Engineer: The target is a BlaI/MecI/CopY family transcriptional regulator from Bacillota: MEYKLGEIEMKFADLIWENEPITSGELAKRCEKALCWKKSTTYTILRRVCDRGLFRNDSGIVTSCVSKMEFLTKRSEQFVEDTFEGSLPRFLTAFTAGKRLSEREVAALKKIIEANSR

The starting antibody Fv, numbered sequentially along each chain, is: VH: EVQLVQSGAEVKKPGASVKVSCKASGYTSDFVRTHWVRQAPGQGLEWIGGILPYTDTAKYRQKFQGRVTMTADTSTSTVYMELSSLRSEDTAVYYCARGDTESGFSPLGYLMAVWGQGTLVTVSS VL: DVQVTQSPSSLSASVGDRVTITCRSSQSASYRKHYSLLSWYLHKPGKAPQLLIYEAFLNGSGVPDRFSGSGSGTDFTLTISSLQPEDFATYYCMQGLKSRPTFGQGTKVEIK

The two are predicted to dock like this:
């Protein structure tokens, strides 16, 4: 399963996460207002994200299969896996290549690493 | 870098409404939830609700449901809270609060890293 | 509804003391083992609240190292290793997982 959404799809997903459970008709009304989408666009994108297992449409009632927190966590894991072969050191090397970490950032990272070392 | 400035103190009669503004300056984002928290005299902090500006979606504590409305004006980076049918027990200092740049780690917008100065609302006959 | 309870409700302490405040949530505040939506705030009369700790153990911007947080699941602790004169205040934990932020009732730390 891919935990990736484009910028516009992310706005659409946020409308569901903020309002679920929500009817597909009400979702279409909110998408028209917030995203300037036609009803047909909303149903096409809704079907797409449901087919990907991120959301479900149970007889016109739309709910998430994956919470926003879980989606963002999985996306981060997948990005490191796909781009850096699962290597946090490689990711951090690339992320910090042009910029020094502040003392606060270093302290926070040390605490995070210590919390996860057990 | 984000600063929150609230509208001034209000004195209201029971049954009236009050609308408090919270303007963000500096780096701001429509994707960060703005919360409203109050403290009545002798009481603790009480979350009232929060709004996510770019979806114009607000969530309220159940005890305020039906009496509170939160709105956002993204063009001015301002959030509003309106509380209606005021009672004497609504006398409190009302704060707005939101995440800062570093709280971007917290995408659910629960964190209250930056606070407005507070707005005293007094409800008296 | 999530209920958040702090202990003690108040305490008296002297400058230099180690202070420990606990926070219990009726529902887990943790997503996975090491990610907890639990934060701590300091509030003094006449001032806005101030973030101290976020995600259970990370210090907010400008918050001194004498403040530390720990815990997971339903039980969390704020520790002040050596109390300073500016630390006499009311402290609040807040649980923010999944639904609506909920503050604890507060712990007032007073000078002995």
């Amino acid at each position: 399963m891919e935990y990736k959404l484009g910028e516009i799809e992310m706005k659409f997903a946020d409308l569901i996460w903020e309002n679920e459970p929500i009817t597909s008709g009400e979702l279409a009304k909110r998408c028209e207002k917030a995203l300037c989408w036609k009803k047909s666009t909303t149903y096409t994108i809704l079907r797409r994200v449901c087919d990907r297992g991120l959301f479900r449409n149970d007889s016109g009632i739309v709910t998430s299969c994956v919470s926003k927190m879980e989606f963002l966590t999985k996306r981060s894991e997948q990005f490191v896996e796909d781009t850096f072969e699962g290597s946090l050191p490689r990711f951090l090397t690339a992320f910090t290549a042009g910029k020094r970490l502040s003392e606060r950032e270093v302290a926070a990272l040390k605490k995070i690493i210590e919390a996860n070392s057990r | 870098e984000v600063q929150l400035v609230q509208s001034g103190a209000e004195v209201k009669k029971p049954g009236a409404s009050v609308k408090v503004s919270c303007k963000a300056s500096g780096y701001t984002s429509d994707f960060v939830r703005t919360h409203w928290v109050r403290q009545a005299p002798g009481q603790g902090l009480e979350w009232i609700g929060g709004i996510l500006p770019y979806t114009d979606t607000a969530k309220y504590r159940q005890k305020f449901q039906g009496r509170v409305t939160m709105t956002a004006d993204t063009s001015t980076s301002t959030v509003y809270m309106e509380l209606s049918s005021l009672r004497s027990e609504d006398t409190a200092v009302y704060y707005c609060a939101r995440g800062d740049t570093e709280s971007g780690f917290s995408p659910l917008g629960y964190l209250m890293a930056v606070w407005g100065q507070g707005t005293l609302v007094t409800v008296s006959s | 509804d999530v209920q958040v309870t702090q202990s003690p409700s108040s305490l008296s302490a002297s400058v230099g003391d180690r202070v420990t405040i606990t926070c219990r949530s009726s529902q887990s505040a943790s997503y996975r083992k090491h990610y907890s939506l639990l934060s701590w705030y300091l509030h003094k009369p006449g001032k806005a609240p101030q973030l101290l700790i976020y995600e259970a153990f990370l210090n907010g911007s400008g918050v001194p190292d004498r403040f530390s947080g720990s815990g997971s699941g339903t039980d969390f602790t704020l520790t002040i290793s050596s109390l300073q004169p500016e630390d006499f205040a009311t402290y609040y934990c807040m649980q923010g997982l999944k639904s609506r932020p909920t503050f604890g009732q507060g712990t007032k730390v007073e000078i002995k």

Analyst: All structures and binding effects here are computed predictions, not measurements.

Engineer: The first step pairs light Y54F with light F57S. Framework Y54 grazes target R104, while F57 in CDR-L2 rests against target K111, I112 and A115. What is the verdict?

Analyst: Strongly detrimental to predicted binding, with no reliable pose. Serine probably cannot cover that helical patch as the ring does, though either mutation could be responsible.

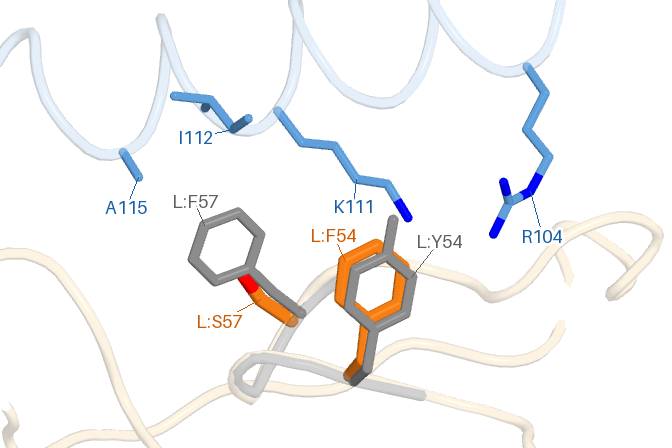
Light F57S and Y54F are overlaid on the earlier pose near target R104, K111, I112 and A115, with old side chains gray, new ones orange and target residues blue. These views use one predicted model apiece and draw its polar contacts as dashes; some don't hold up in repeat predictions, and the text doesn't count them.

Engineer: Light L58 lies against target A108, K111 and I112. Is L58Y tolerated without loss of affinity?

Analyst: No, predicted affinity falls sharply, and the binder's placement becomes uncertain. Tyrosine may be too bulky for the space leucine fills.

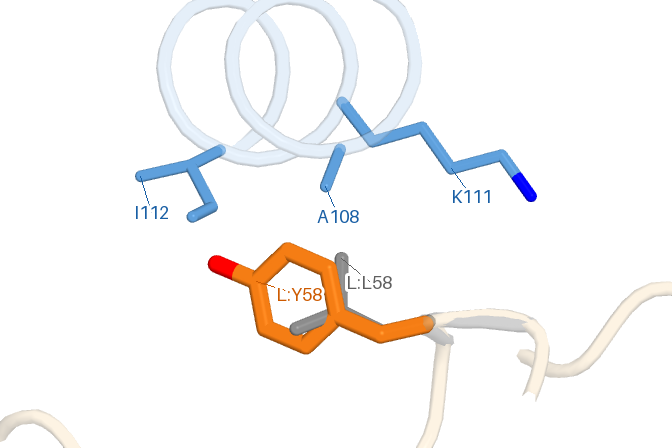
Light L58Y is overlaid on the earlier pose beside target A108, K111 and I112.

Engineer: Light Y31 in CDR-L1 sits on target M69, E70 and T73. What does Y31F do to binding?

Analyst: It enhances predicted binding and becomes the baseline. The ring keeps the same partners, suggesting that the hydroxyl is unnecessary or costly to bury. Salt bridges appear from heavy K59 to target E18 and from light R32 to target E70. Meanwhile, heavy E102 loses its bridge to target R104, and light L37 leaves target M69.

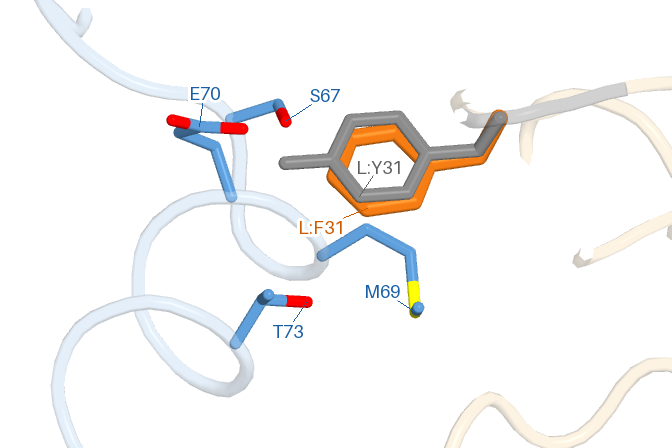
Light Y31F is shown with target S67, M69, E70 and T73.

Engineer: Light R32 bridges to target E70 and E77, touches T73 and lies near the like-charged K74. Does R32G outperform the baseline?

Analyst: No, it is predicted to underperform badly, and no dependable pose emerges. Glycine removes the salt bridges and may loosen the loop, which probably outweighs any relief from repulsion by target K74.

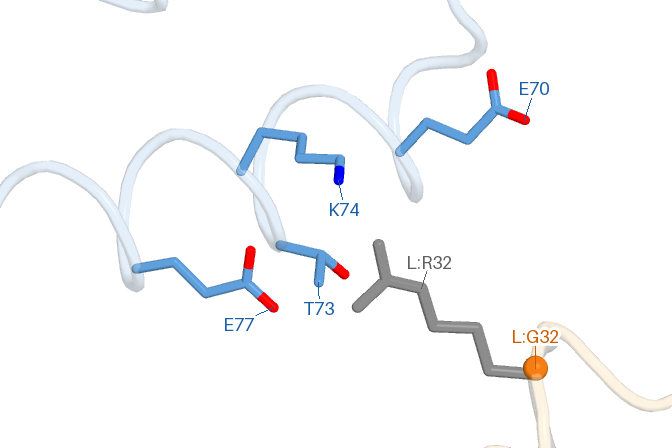
Light R32G is shown with target E70, T73, K74 and E77.

Engineer: Suppose light F31, on target M69, E70 and T73, takes the mutation F31Q. Is binding predicted to drop?

Analyst: Yes, steeply, and the complex cannot be modelled with confidence. Flexible, polar glutamine is probably a poor substitute for a flat ring against this helix.

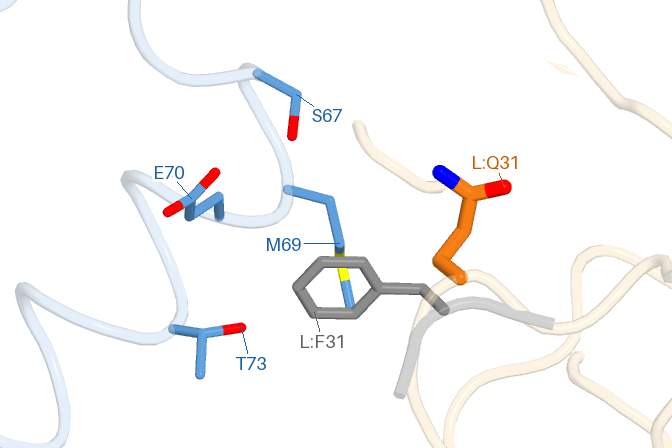
Light F31Q appears beside target S67, M69, E70 and T73.

Engineer: Heavy T57 in CDR-H2 touches target E18, and light N59 hydrogen-bonds to target K111. Is binding enhanced by heavy T57N with light N59E?

Analyst: No, predicted binding is diminished. Heavy N57 hydrogen-bonds to target E18, and light E59 forms a salt bridge with target K111. Both look favorable, so the contacts do not explain the decline.

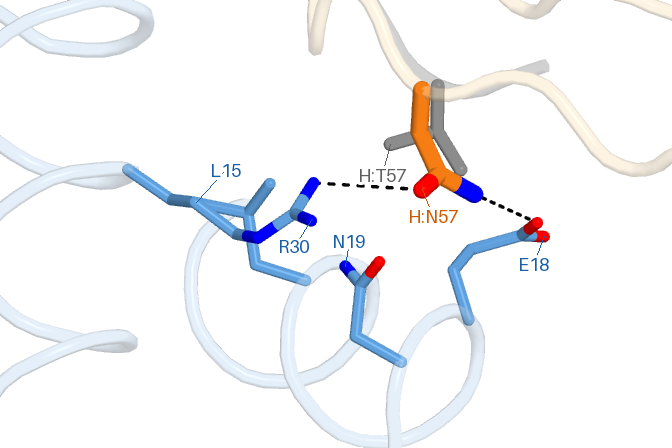
Heavy T57N is shown with target L15, E18, N19 and R30.

Engineer: Heavy Y54 lies against target K11 and D14, hydrogen-bonding to the latter. What is the verdict on Y54G?

Analyst: Detrimental, by prediction. Glycine only skims target A34, and heavy D56 now touches target K33. That apparently fails to make up for the ring's packing and the hydrogen bond.

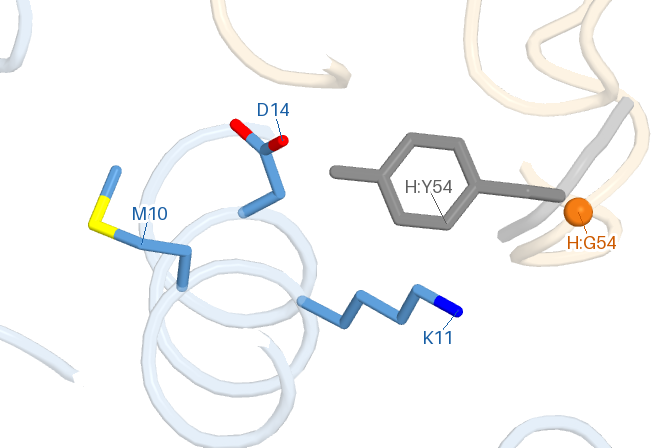
Heavy Y54G appears beside target M10, K11 and D14.

Engineer: Light Y35 contacts target M69, and light N59 has its hydrogen bond to target K111. Are Y35R and N59M tolerated together?

Analyst: No, much of the predicted affinity is lost, and there is no trustworthy pose. Arginine may suit the nonpolar target M69 poorly, and methionine cannot replace asparagine's hydrogen bond, but the two effects cannot be separated.

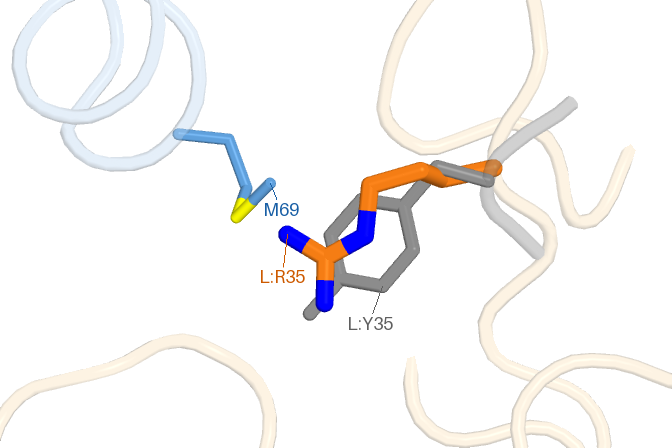
Light Y35R is overlaid on the earlier pose beside target M69.

Engineer: Heavy T55 touches target L15, while heavy S103 in CDR-H3 has no consistent partner. What do T55I and S103Y do together?

Analyst: They enhance predicted binding, and both join light Y31F in the baseline. Heavy I55 spans target D14, L15 and E18, whereas heavy Y103 only brushes target R104. Light L58 picks up packing against target K111, and heavy T57 loses its packing against target E18. Isoleucine's larger nonpolar surface is a plausible cause, though no variant isolates it.

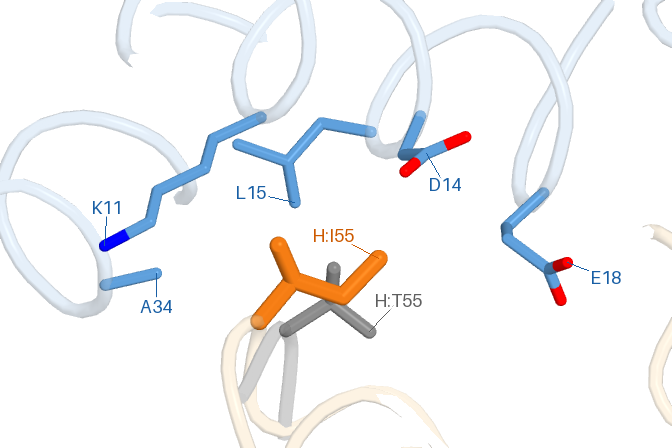
Heavy T55I is shown with target K11, D14, L15, E18 and A34.

Engineer: Heavy T57 now just grazes target L15, E18, N19 and R30, and light N59 still bonds to target K111. Does heavy T57K with light N59D outperform the baseline?

Analyst: No, it is predicted to underperform by a wide margin. Heavy K57 contacts target E18 and hydrogen-bonds to target N19, but sits near the positive target R30. Light D59 bridges to target K111. Packing is lost between heavy I55 and target D14, heavy K59 and target E18, and light F31 and target T73. Repulsion and loosened packing may outweigh the new bonds.

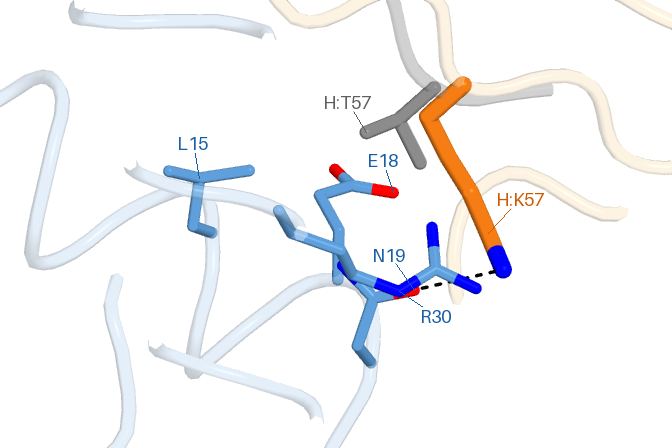
Heavy T57K appears among target L15, E18, N19 and R30.

Engineer: Heavy R33 in CDR-H1 forms a salt bridge with target E18, which light S99 in CDR-L3 scarcely reaches. With heavy R33L and light S99I, is binding predicted to drop?

Analyst: Yes, greatly, with no credible pose to inspect. Removing a charge partner of target E18 is the likeliest cause, although light S99I may contribute.

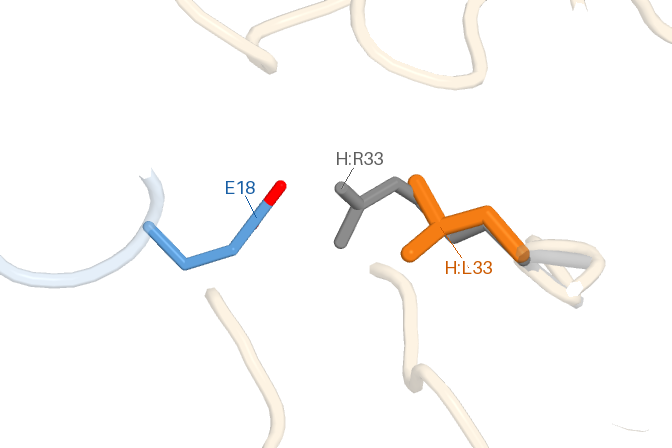
Heavy R33L is overlaid on the earlier pose beside target E18.

Engineer: Heavy F31 leans on target K11, and light R100 makes no lasting target contact. Is binding enhanced by heavy F31S with light R100P?

Analyst: Yes, predicted binding is enhanced, and both mutations enter the baseline. Neither new residue holds a steady contact with the target, so the contacts leave the gain unexplained. A change in loop shape is one possibility.

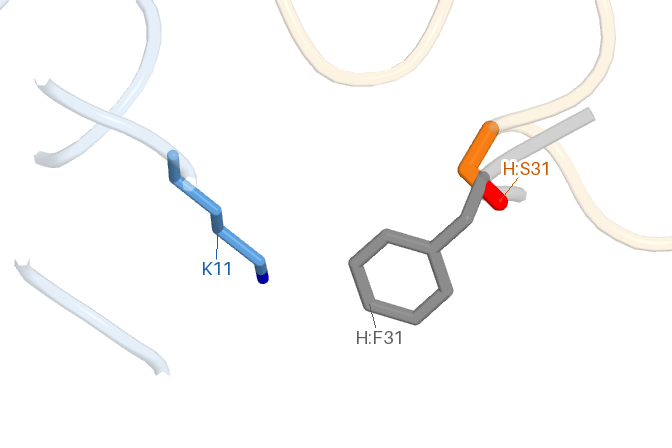
Heavy F31S is shown with target K11.

Engineer: Heavy I55 covers target D14, L15 and E18, and light F31 covers target M69, E70 and T73. What is the verdict on heavy I55Y with light F31W?

Analyst: Detrimental to predicted binding. Light W31 keeps the same partners, but light R32 slips off target T73. Heavy Y55 touches target K11, D14 and L15 and takes over the hydrogen bond to D14 from heavy Y54, which leaves that residue and bonds to target K11. Either larger ring may be crowding its neighbor.

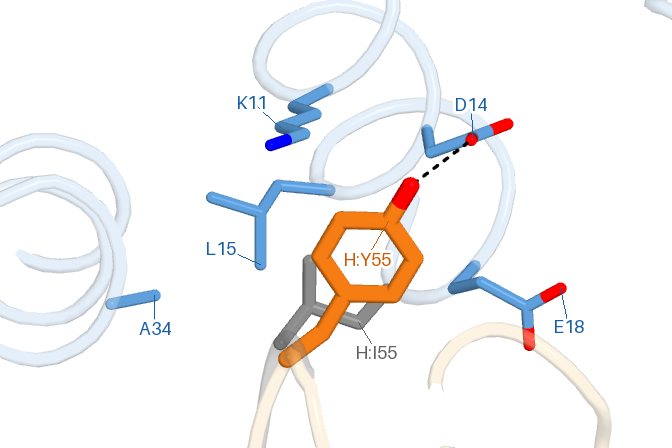
Heavy I55Y appears with target K11, D14, L15, E18 and A34.

Engineer: Heavy P107 in CDR-H3 nestles against target K68, M69 and L72. Is P107M tolerated?

Analyst: Yes, with predicted affinity about unchanged, so the baseline keeps proline. Methionine finds no stable contact, but heavy L108 settles against target L72, which may compensate.

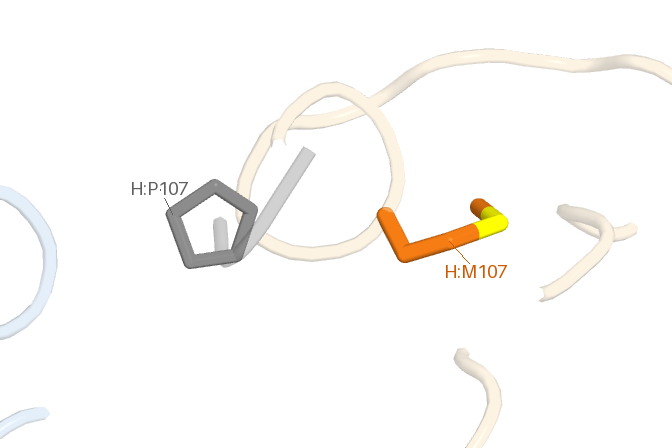
Heavy P107M is shown with the old binder overlaid on the new pose and no target residue close enough to draw.

Engineer: Which design ranks highest overall?

Analyst: The one carrying light Y31F and R100P with heavy F31S, T55I and S103Y. It is predicted to bind far better than the start, with a confidently modelled interface.

Its sequence is: VH: EVQLVQSGAEVKKPGASVKVSCKASGYTSDSVRTHWVRQAPGQGLEWIGGILPYIDTAKYRQKFQGRVTMTADTSTSTVYMELSSLRSEDTAVYYCARGDTEYGFSPLGYLMAVWGQGTLVTVSS VL: DVQVTQSPSSLSASVGDRVTITCRSSQSASFRKHYSLLSWYLHKPGKAPQLLIYEAFLNGSGVPDRFSGSGSGTDFTLTISSLQPEDFATYYCMQGLKSPPTFGQGTKVEIK

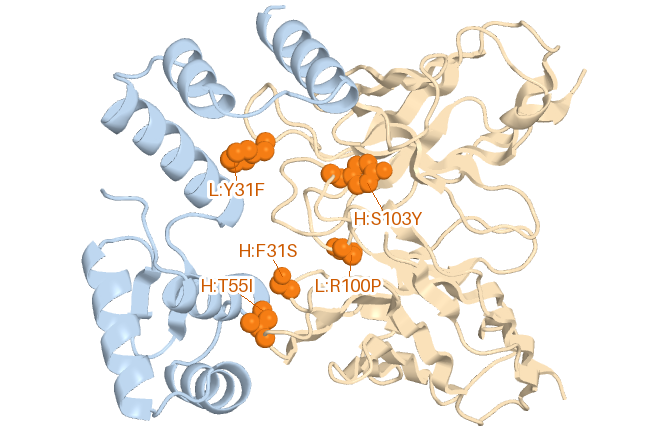
The whole final complex shows the target in pale blue, the binder in pale orange and the side chains that differ from the start as orange spheres.

Engineer: What does this target want from a binder?

Analyst: The predictions favor covering three helical patches. Around target K11 to E18, they favor tyrosine at heavy 54 for packing and hydrogen bonding. Judging from paired mutations, they also favor arginine at heavy 33 opposite target E18, and a branched nonpolar isoleucine at heavy 55.

Along target M69 to E77, they favor phenylalanine at light 31 over tyrosine or glutamine, and arginine at light 32 to reach both glutamates. Tyrosine at light 35 seems worth keeping, on paired evidence, while heavy 107 tolerates methionine in place of proline.

Along target A108 to A115, they favor leucine over a bulky tyrosine at light 58, and probably phenylalanine at light 57 and a hydrogen-bonding asparagine at light 59. Every step replacing that asparagine fares worse, though each includes another mutation.

The predictions argue against cutting contact residues down to glycine, enlarging side chains that already fit and, less certainly, placing positive charge near target R30. A new salt bridge or hydrogen bond does not by itself mean better predicted binding.